# Substitutions at an antibody interface with an ArsR-family regulator

The target was a bacterial transcriptional regulator of the ArsR family.

Target sequence: METQDAVPALAALAQSTRLNAFRALVQAGPDGMAQGELARCLDVQPATLSFHLQQLEQAGLVHGRRQSRHIYYAADYEGMRRLLAFLTEDCCGGRPEICGDLANHAAECAADDGDGSS

Starting antibody Fv, the initial baseline (H: is VH, L: is VL, each numbered sequentially): VH: QVQLQQSGAELVKPGASVKLSCKASGYLSTLDLINWVRQRPEQGLEWIGWIRLSSGNTQYNEKFKGKATLTTDTSSSTAYMQLSRLTSEDSAVYFCARQYMLGPFDYWGQGTLVTVSA VL: DIVMTQSPATLSVTPGDRVSLSCRASQSVSTNLHWYQQKSHESPRLLIKYASILESGIPSRFSGSGSGSDFTLSINSVEPEDVGVYYCQNNRDMTATFGAGTKLELK

Co-folded model of the target and the binder:
Amino acid sequence: METQDAVPALAALAQSTRLNAFRALVQAGPDGMAQGELARCLDVQPATLSFHLQQLEQAGLVHGRRQSRHIYYAADYEGMRRLLAFLTEDCCGGRPEICGDLANHAAECAADDGDGSS
Amino acid sequence: QVQLQQSGAELVKPGASVKLSCKASGYLSTLDLINWVRQRPEQGLEWIGWIRLSSGNTQYNEKFKGKATLTTDTSSSTAYMQLSRLTSEDSAVYFCARQYMLGPFDYWGQGTLVTVSA
Amino acid sequence: DIVMTQSPATLSVTPGDRVSLSCRASQSVSTNLHWYQQKSHESPRLLIKYASILESGIPSRFSGSGSGSDFTLSINSVEPEDVGVYYCQNNRDMTATFGAGTKLELK
Repeated sequence: METQDAVPALAALAQSTRLNAFRALVQAGPDGMAQGELARCLDVQPATLSFHLQQLEQAGLVHGRRQSRHIYYAADYEGMRRLLAFLTEDCCGGRPEICGDLANHAAECAADDGDGSS
Repeated sequence: QVQLQQSGAELVKPGASVKLSCKASGYLSTLDLINWVRQRPEQGLEWIGWIRLSSGNTQYNEKFKGKATLTTDTSSSTAYMQLSRLTSEDSAVYFCARQYMLGPFDYWGQGTLVTVSA
Repeated sequence: DIVMTQSPATLSVTPGDRVSLSCRASQSVSTNLHWYQQKSHESPRLLIKYASILESGIPSRFSGSGSGSDFTLSINSVEPEDVGVYYCQNNRDMTATFGAGTKLELK
């Protein structure tokens, strides 16, 4: 990932509804959630949410799929991992304790860290 | 960080109604939900429904529709639950719990004992 | 509606034992499954969030695993203060469903 890829991704997240939508989809897991449920979760009108989801999708942060009568959205975990890895690429310069599990999560996405490692 | 203070114990007669309160304090988000949970004597946890403090929007467990009514006073960050047409089956401890977006119930009130006795 | 099934209903243990508590969802909840501990006369307390993430302040002897429909709470060395009831809960569909609980007691 290069700066020219990261800037659009960051710009897509620089709005409260899009940031909350992205965070909710991360919490929902790899299967994502139906757009109507996401609108209820965020307390926003469906049309407003649809616009924001398109912005996130164009930036490679989420992806939509049609399943039955619903449109499901999920976070693009690989896209998120690449963005986090890019942002933290040099932050651990000789200081791995600063980046800790953040760098591992960015690289692996599904890392199991429930054991309280630090 | 977030604290939930519930109203005191209630002793009421069958057929009456009661209104319980749950006051949230600390750092709150417009995305916060207050969930209500019933625990009858020596029984498990039953989800009743949630209310969004910022908007008053609700969702109910179907089992409790017509029994429970959730309201909010946004100015005081207080959620209310009215229980109607009480019977001995409604005798229980009632908890409120905070949920941020799709997260867990991370903060719980102390519970309110409701006793329905003839 | 999603049904959460916990087993066993009661688990009698000796301090130091390694134990596992099971929770099964009737349909996939992905990782939107949380574990709570309730001690006698107390409010429930969050232990594990999102199947496997330990809540701040919870002892490291607790761990969670699983995704989809089969989940496990593990205690690698039970302490006497771990006595209580353990509930799993999902909230994926903007609802919440608790399992019936597993009572952990000392022999």

All binding outcomes reported here, like the structures, are computational predictions; none was measured in an experiment.

## CDR-H3 with CDR-H2 and CDR-L3

The first mutant combined H:R52W in CDR-H2 with H:L102Q in CDR-H3. It scored below the baseline, which was kept. H:R52 had formed a salt bridge with target D43 and hydrogen bonds to the backbone of R40 and C41; W52 only packed against C41, L42 and D43. H:L102 had covered A24, Q27, A28, M33 and C41, whereas Q102 touched only A24 and C41. The lost charge pairing with D43 may have contributed, but the two substitutions were not separated.

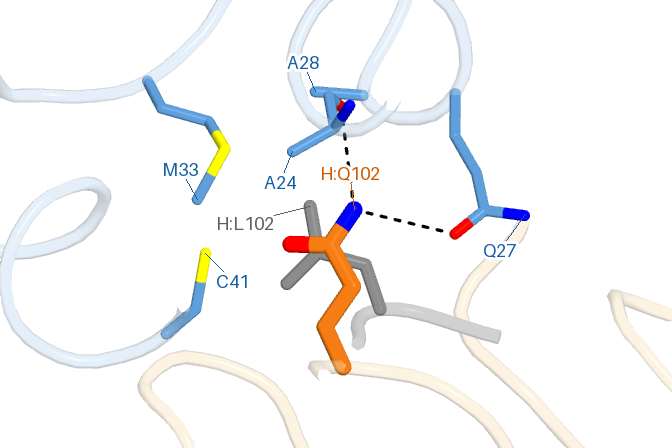
H:L102Q beside target residues A24, Q27, A28, M33 and C41, with the old side chain gray, the new one orange and the target's residues blue. Only one of the repeated predictions is pictured each time, with dashes for its possible hydrogen bonds; only those that persist from model to model count as bonds in the text.

The next mutant paired H:L102R with L:R92F in CDR-L3. Computed binding stayed about level, and the baseline was unchanged. R102 gave up most of the leucine's apolar contacts and its backbone hydrogen bond to target Q27, but gained a salt bridge with target E37. F92 lost the hydrogen bond that L:R92 had made to the backbone of G32. Nearby, L:D93 now paired with target R40. New charge pairing may have offset the lost contacts.

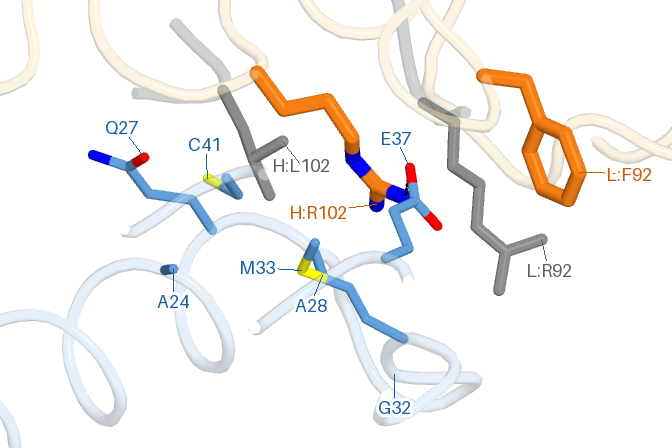
H:L102R and L:R92F beside target residues A24, Q27, A28, G32, M33, E37 and C41.

## Along CDR-H3

H:M101F and H:G103R were introduced together. The mutant scored far below the baseline and was dropped. H:M101 had packed against target R23 and A24, while H:G103 had only grazed Q27. The model found no reliable placement for the mutant, so there were no new contacts with which to explain the drop or divide it between the two substitutions.

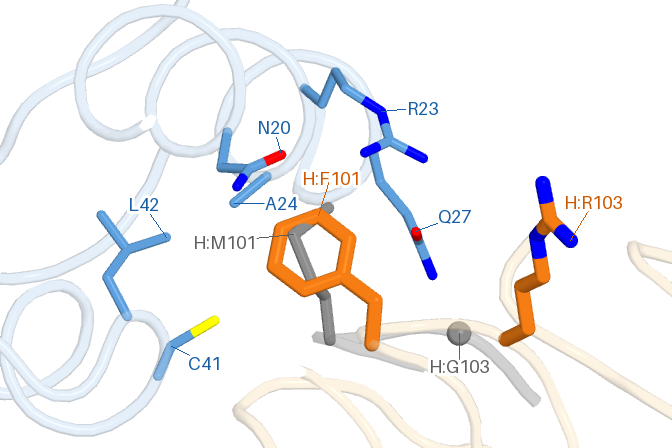
H:M101F and H:G103R beside target residues N20, R23, A24, Q27, C41 and L42.

In H:Y100W plus H:L102F, both replacements were aromatic. Computed binding went down sharply, and the baseline stood. H:Y100 had hydrogen-bonded to target R23, while H:L102 had covered A24, Q27, A28, M33 and C41. Again the predicted complex was too uncertain to interpret. The added bulk may have been hard to fit, though neither substitution was tested alone.

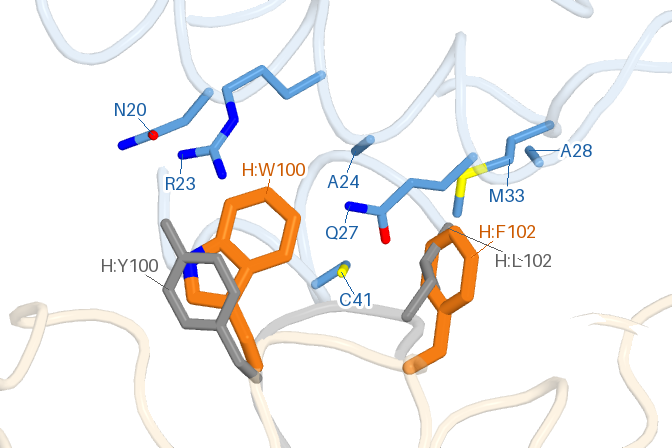
H:L102F and H:Y100W beside target residues N20, R23, A24, Q27, A28, M33 and C41.

H:G103R then returned, this time with L:M94L in CDR-L3. This mutant also fell far below the baseline, which was retained. L:M94 had packed against target C41, and leucine is similarly apolar. With no dependable pose, the contacts explained nothing. H:G103R was common to two steep losses, which cast suspicion on it without proving its part.

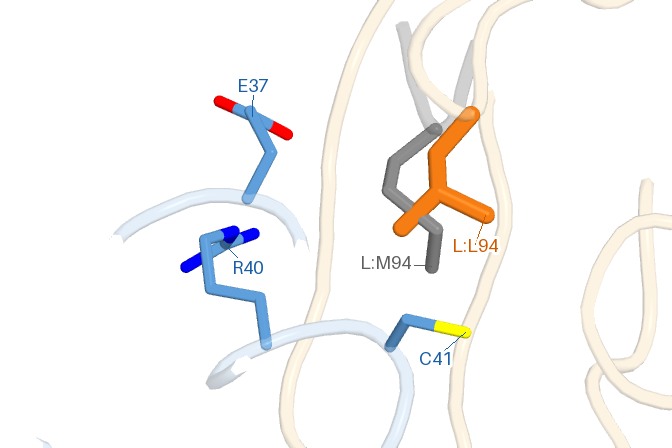
L:M94L beside target residues E37, R40 and C41.

## Position 93 of CDR-L3 and CDR-H3

H:G103S was combined with L:D93N. The mutant scored above the baseline and replaced it. H:S103, like the glycine, made only slight contact with target Q27. L:D93 had sat near target E37, acid against acid; N93 was neutral, and its backbone hydrogen-bonded to target R40. Elsewhere L:S30 gained a hydrogen bond to D31, and L:N32 gained one to the backbone of Q27. Relief of the like-charge contact is a plausible reason, although the serine came with it.

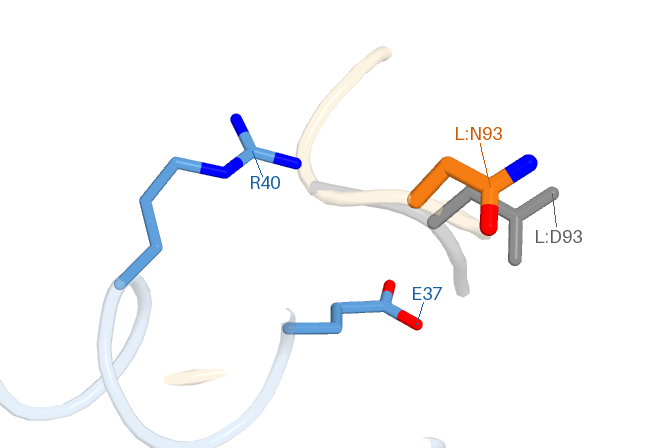
L:D93N beside target residues E37 and R40.

From this new baseline, H:Y100F was joined to L:N93H. Computed binding went up again, and the mutant became the baseline. F100 lost the tyrosine's hydrogen bond to target R23 but kept its own backbone hydrogen bond to Q27. L:H93 turned to target E37, with both a hydrogen bond and packing. Histidine, which is polar and can carry positive charge, probably suited this acidic neighbor; the separate effect of F100 remained unknown.

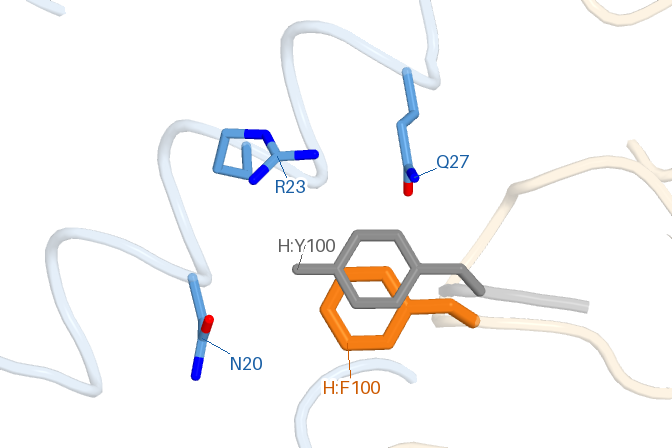
H:Y100F beside target residues N20, R23 and Q27.

## CDR-H1 and CDR-L1

H:L31Y was tested with L:V29I, in CDR-L1. The mutant scored below the baseline and was not carried forward. Y31 packed against target N20 and L42, just as leucine had, and position 29 had no steady contact before or after. H:M101 moved its packing from R23 and Q27 toward L42, and L:S30 lost its packing on D31. These small shifts did not clearly account for the result.

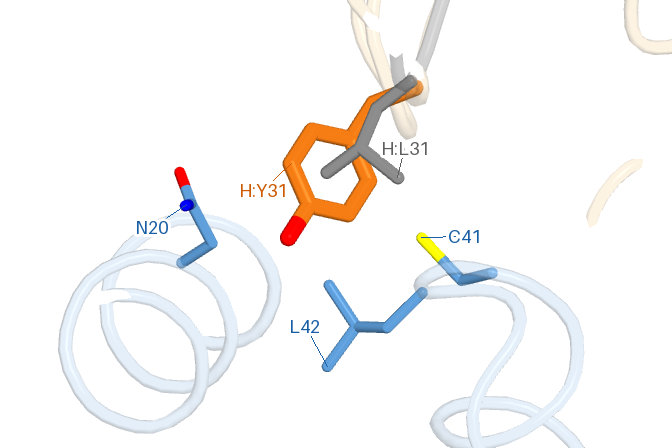
H:L31Y beside target residues N20, C41 and L42.

H:L102Q was tried again, now with L:T31I. Computed binding went down, leaving the baseline in place. Q102 kept its backbone hydrogen bond to target Q27 and its packing on M33 and C41, but no longer packed on Q27 or A28. L:I31 packed on target G29, where threonine had made only light contact. H:F100 also lost its backbone hydrogen bond to Q27. A polar side chain was perhaps a poor match for this largely apolar patch, as in the earlier glutamine mutant.

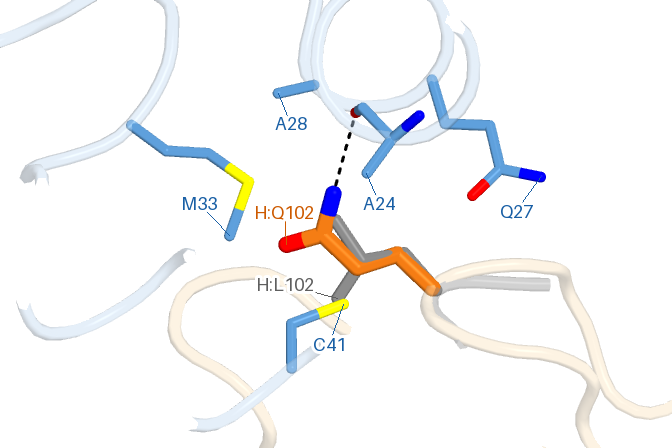
H:L102Q beside target residues A24, Q27, A28, M33 and C41.

H:L31Y also came back, beside H:L33D in the same loop. This mutant scored above the baseline and took its place. Y31 again packed on target N20 and L42, and D33 made no steady contact with the target. H:L102 regained packing on A24 and L:M94 gained packing on E37, while H:R52 lost its hydrogen bond to the backbone of R40. The contacts did not explain the gain, nor why Y31 fared differently in its two pairings.

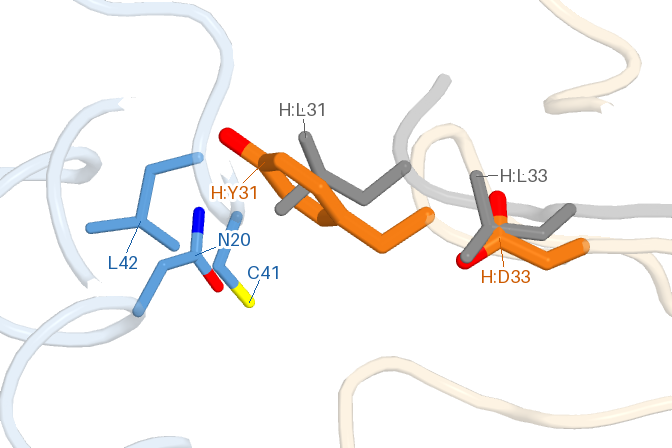
H:L31Y and H:L33D beside target residues N20, C41 and L42.

## CDR-H3 with the light chain and CDR-H1

H:L102K plus L:S30G scored far below the baseline, which did not change. K102 formed a salt bridge with target E37 and kept the backbone hydrogen bond to Q27, but lost packing on A24, A28 and C41. G30, without a side chain, lost the serine's hydrogen bond to target D31. The new charge pair apparently did not repay the combined losses.

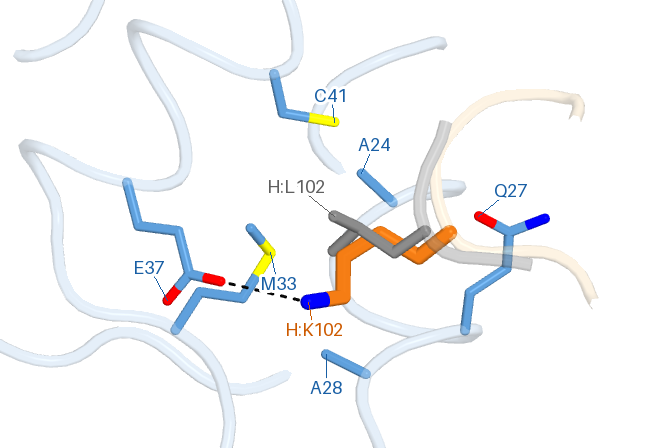
H:L102K beside target residues A24, Q27, A28, M33, E37 and C41.

H:F100L and L:R92S followed. Computed binding dropped steeply, and the baseline was kept. L100 retained the backbone hydrogen bond to target Q27 but not the packing on R23. L:R92 had hydrogen-bonded to the backbone of A28 and G32; the shorter S92 reached neither. The whole pose shifted, which blurred any link between one contact and the result.

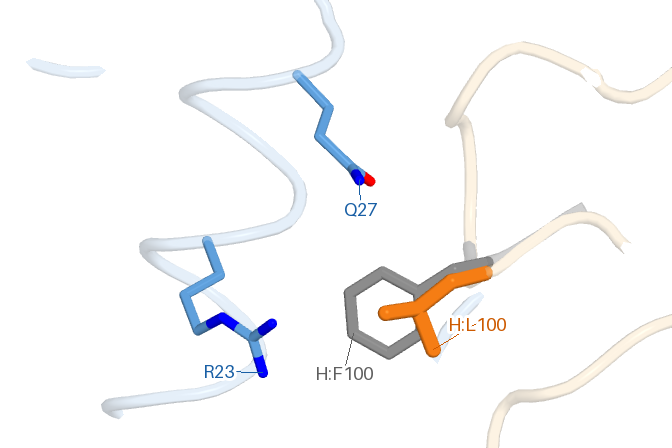
H:F100L beside target residues R23 and Q27.

L:S30R was then combined with L:R92W. This mutant, too, scored far below the baseline and was set aside. R30 exchanged the serine's hydrogen bond to target D31 for a salt bridge, while W92 had no steady contact. Two heavy-chain hydrogen bonds to target R40, from H:T58 and H:Q59, also disappeared. The loss of the polar arginine at position 92 may have outweighed the added charge pair.

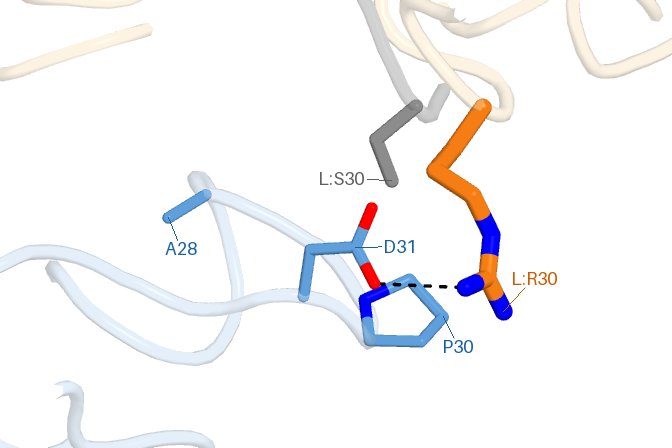
L:S30R beside target residues A28, P30 and D31.

H:Y31T was paired with H:L102R. Computed binding went down by a large margin, and the baseline was not replaced. T31 only brushed target N20 and lost contact with L42. R102 kept its backbone hydrogen bond to Q27 but no longer packed on A24 or A28. Reduced apolar contact at both positions is a reasonable explanation, with their shares unresolved.

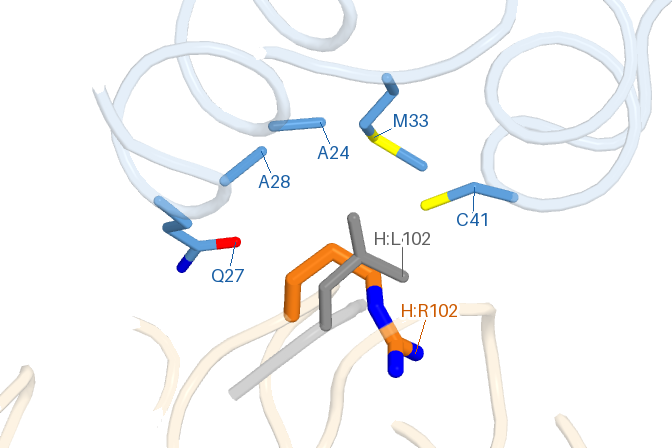
H:L102R beside target residues A24, Q27, A28, M33 and C41.

The best design overall was therefore the mutant that brought in H:L31Y and H:L33D, on top of H:Y100F, H:G103S and L:D93H. It scored far above the starting antibody.

Final design: VH: QVQLQQSGAELVKPGASVKLSCKASGYLSTYDDINWVRQRPEQGLEWIGWIRLSSGNTQYNEKFKGKATLTTDTSSSTAYMQLSRLTSEDSAVYFCARQFMLSPFDYWGQGTLVTVSA VL: DIVMTQSPATLSVTPGDRVSLSCRASQSVSTNLHWYQQKSHESPRLLIKYASILESGIPSRFSGSGSGSDFTLSINSVEPEDVGVYYCQNNRHMTATFGAGTKLELK

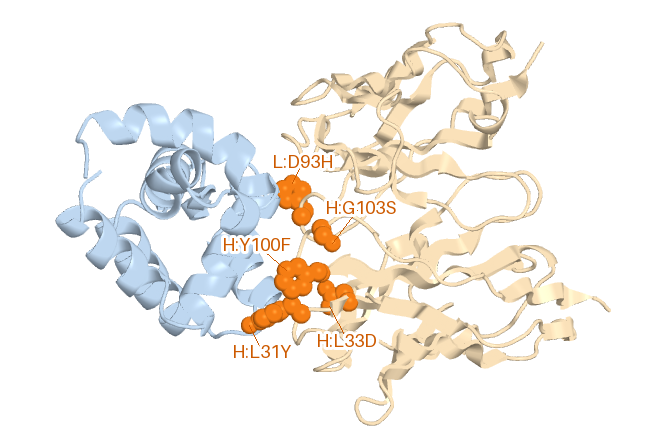
The whole final complex, with the target pale blue, the binder pale orange and the side chains that differ from the start shown as orange spheres.

## What this target wants from a binder

The predictions favor an apolar center with polar and charged contacts around it. At the center, H:L102 covers target A24, Q27, A28, M33 and C41. No mutant that replaced it scored above its baseline, whether with glutamine, arginine, lysine or phenylalanine, though every one carried a second substitution. A salt bridge to target E37 from this position brought no predicted gain.

Around that center, the predictions favor arginine at H:52, facing target D43, and at L:92, reaching the backbone of A28 and G32. Phenylalanine at L:92 came out level in one pairing; serine and tryptophan appeared only in mutants that fell far below. Opposite target E37, L:93 is best kept free of negative charge, and histidine belongs to the best design.

Phenylalanine at H:100 and tyrosine at H:31 are favored in their final setting, but tyrosine's benefit depended on its partner or was masked by it. Serine is a reasonable choice at L:30, facing target D31. Arginine at H:103 is best avoided, with the caution that it was never tested alone.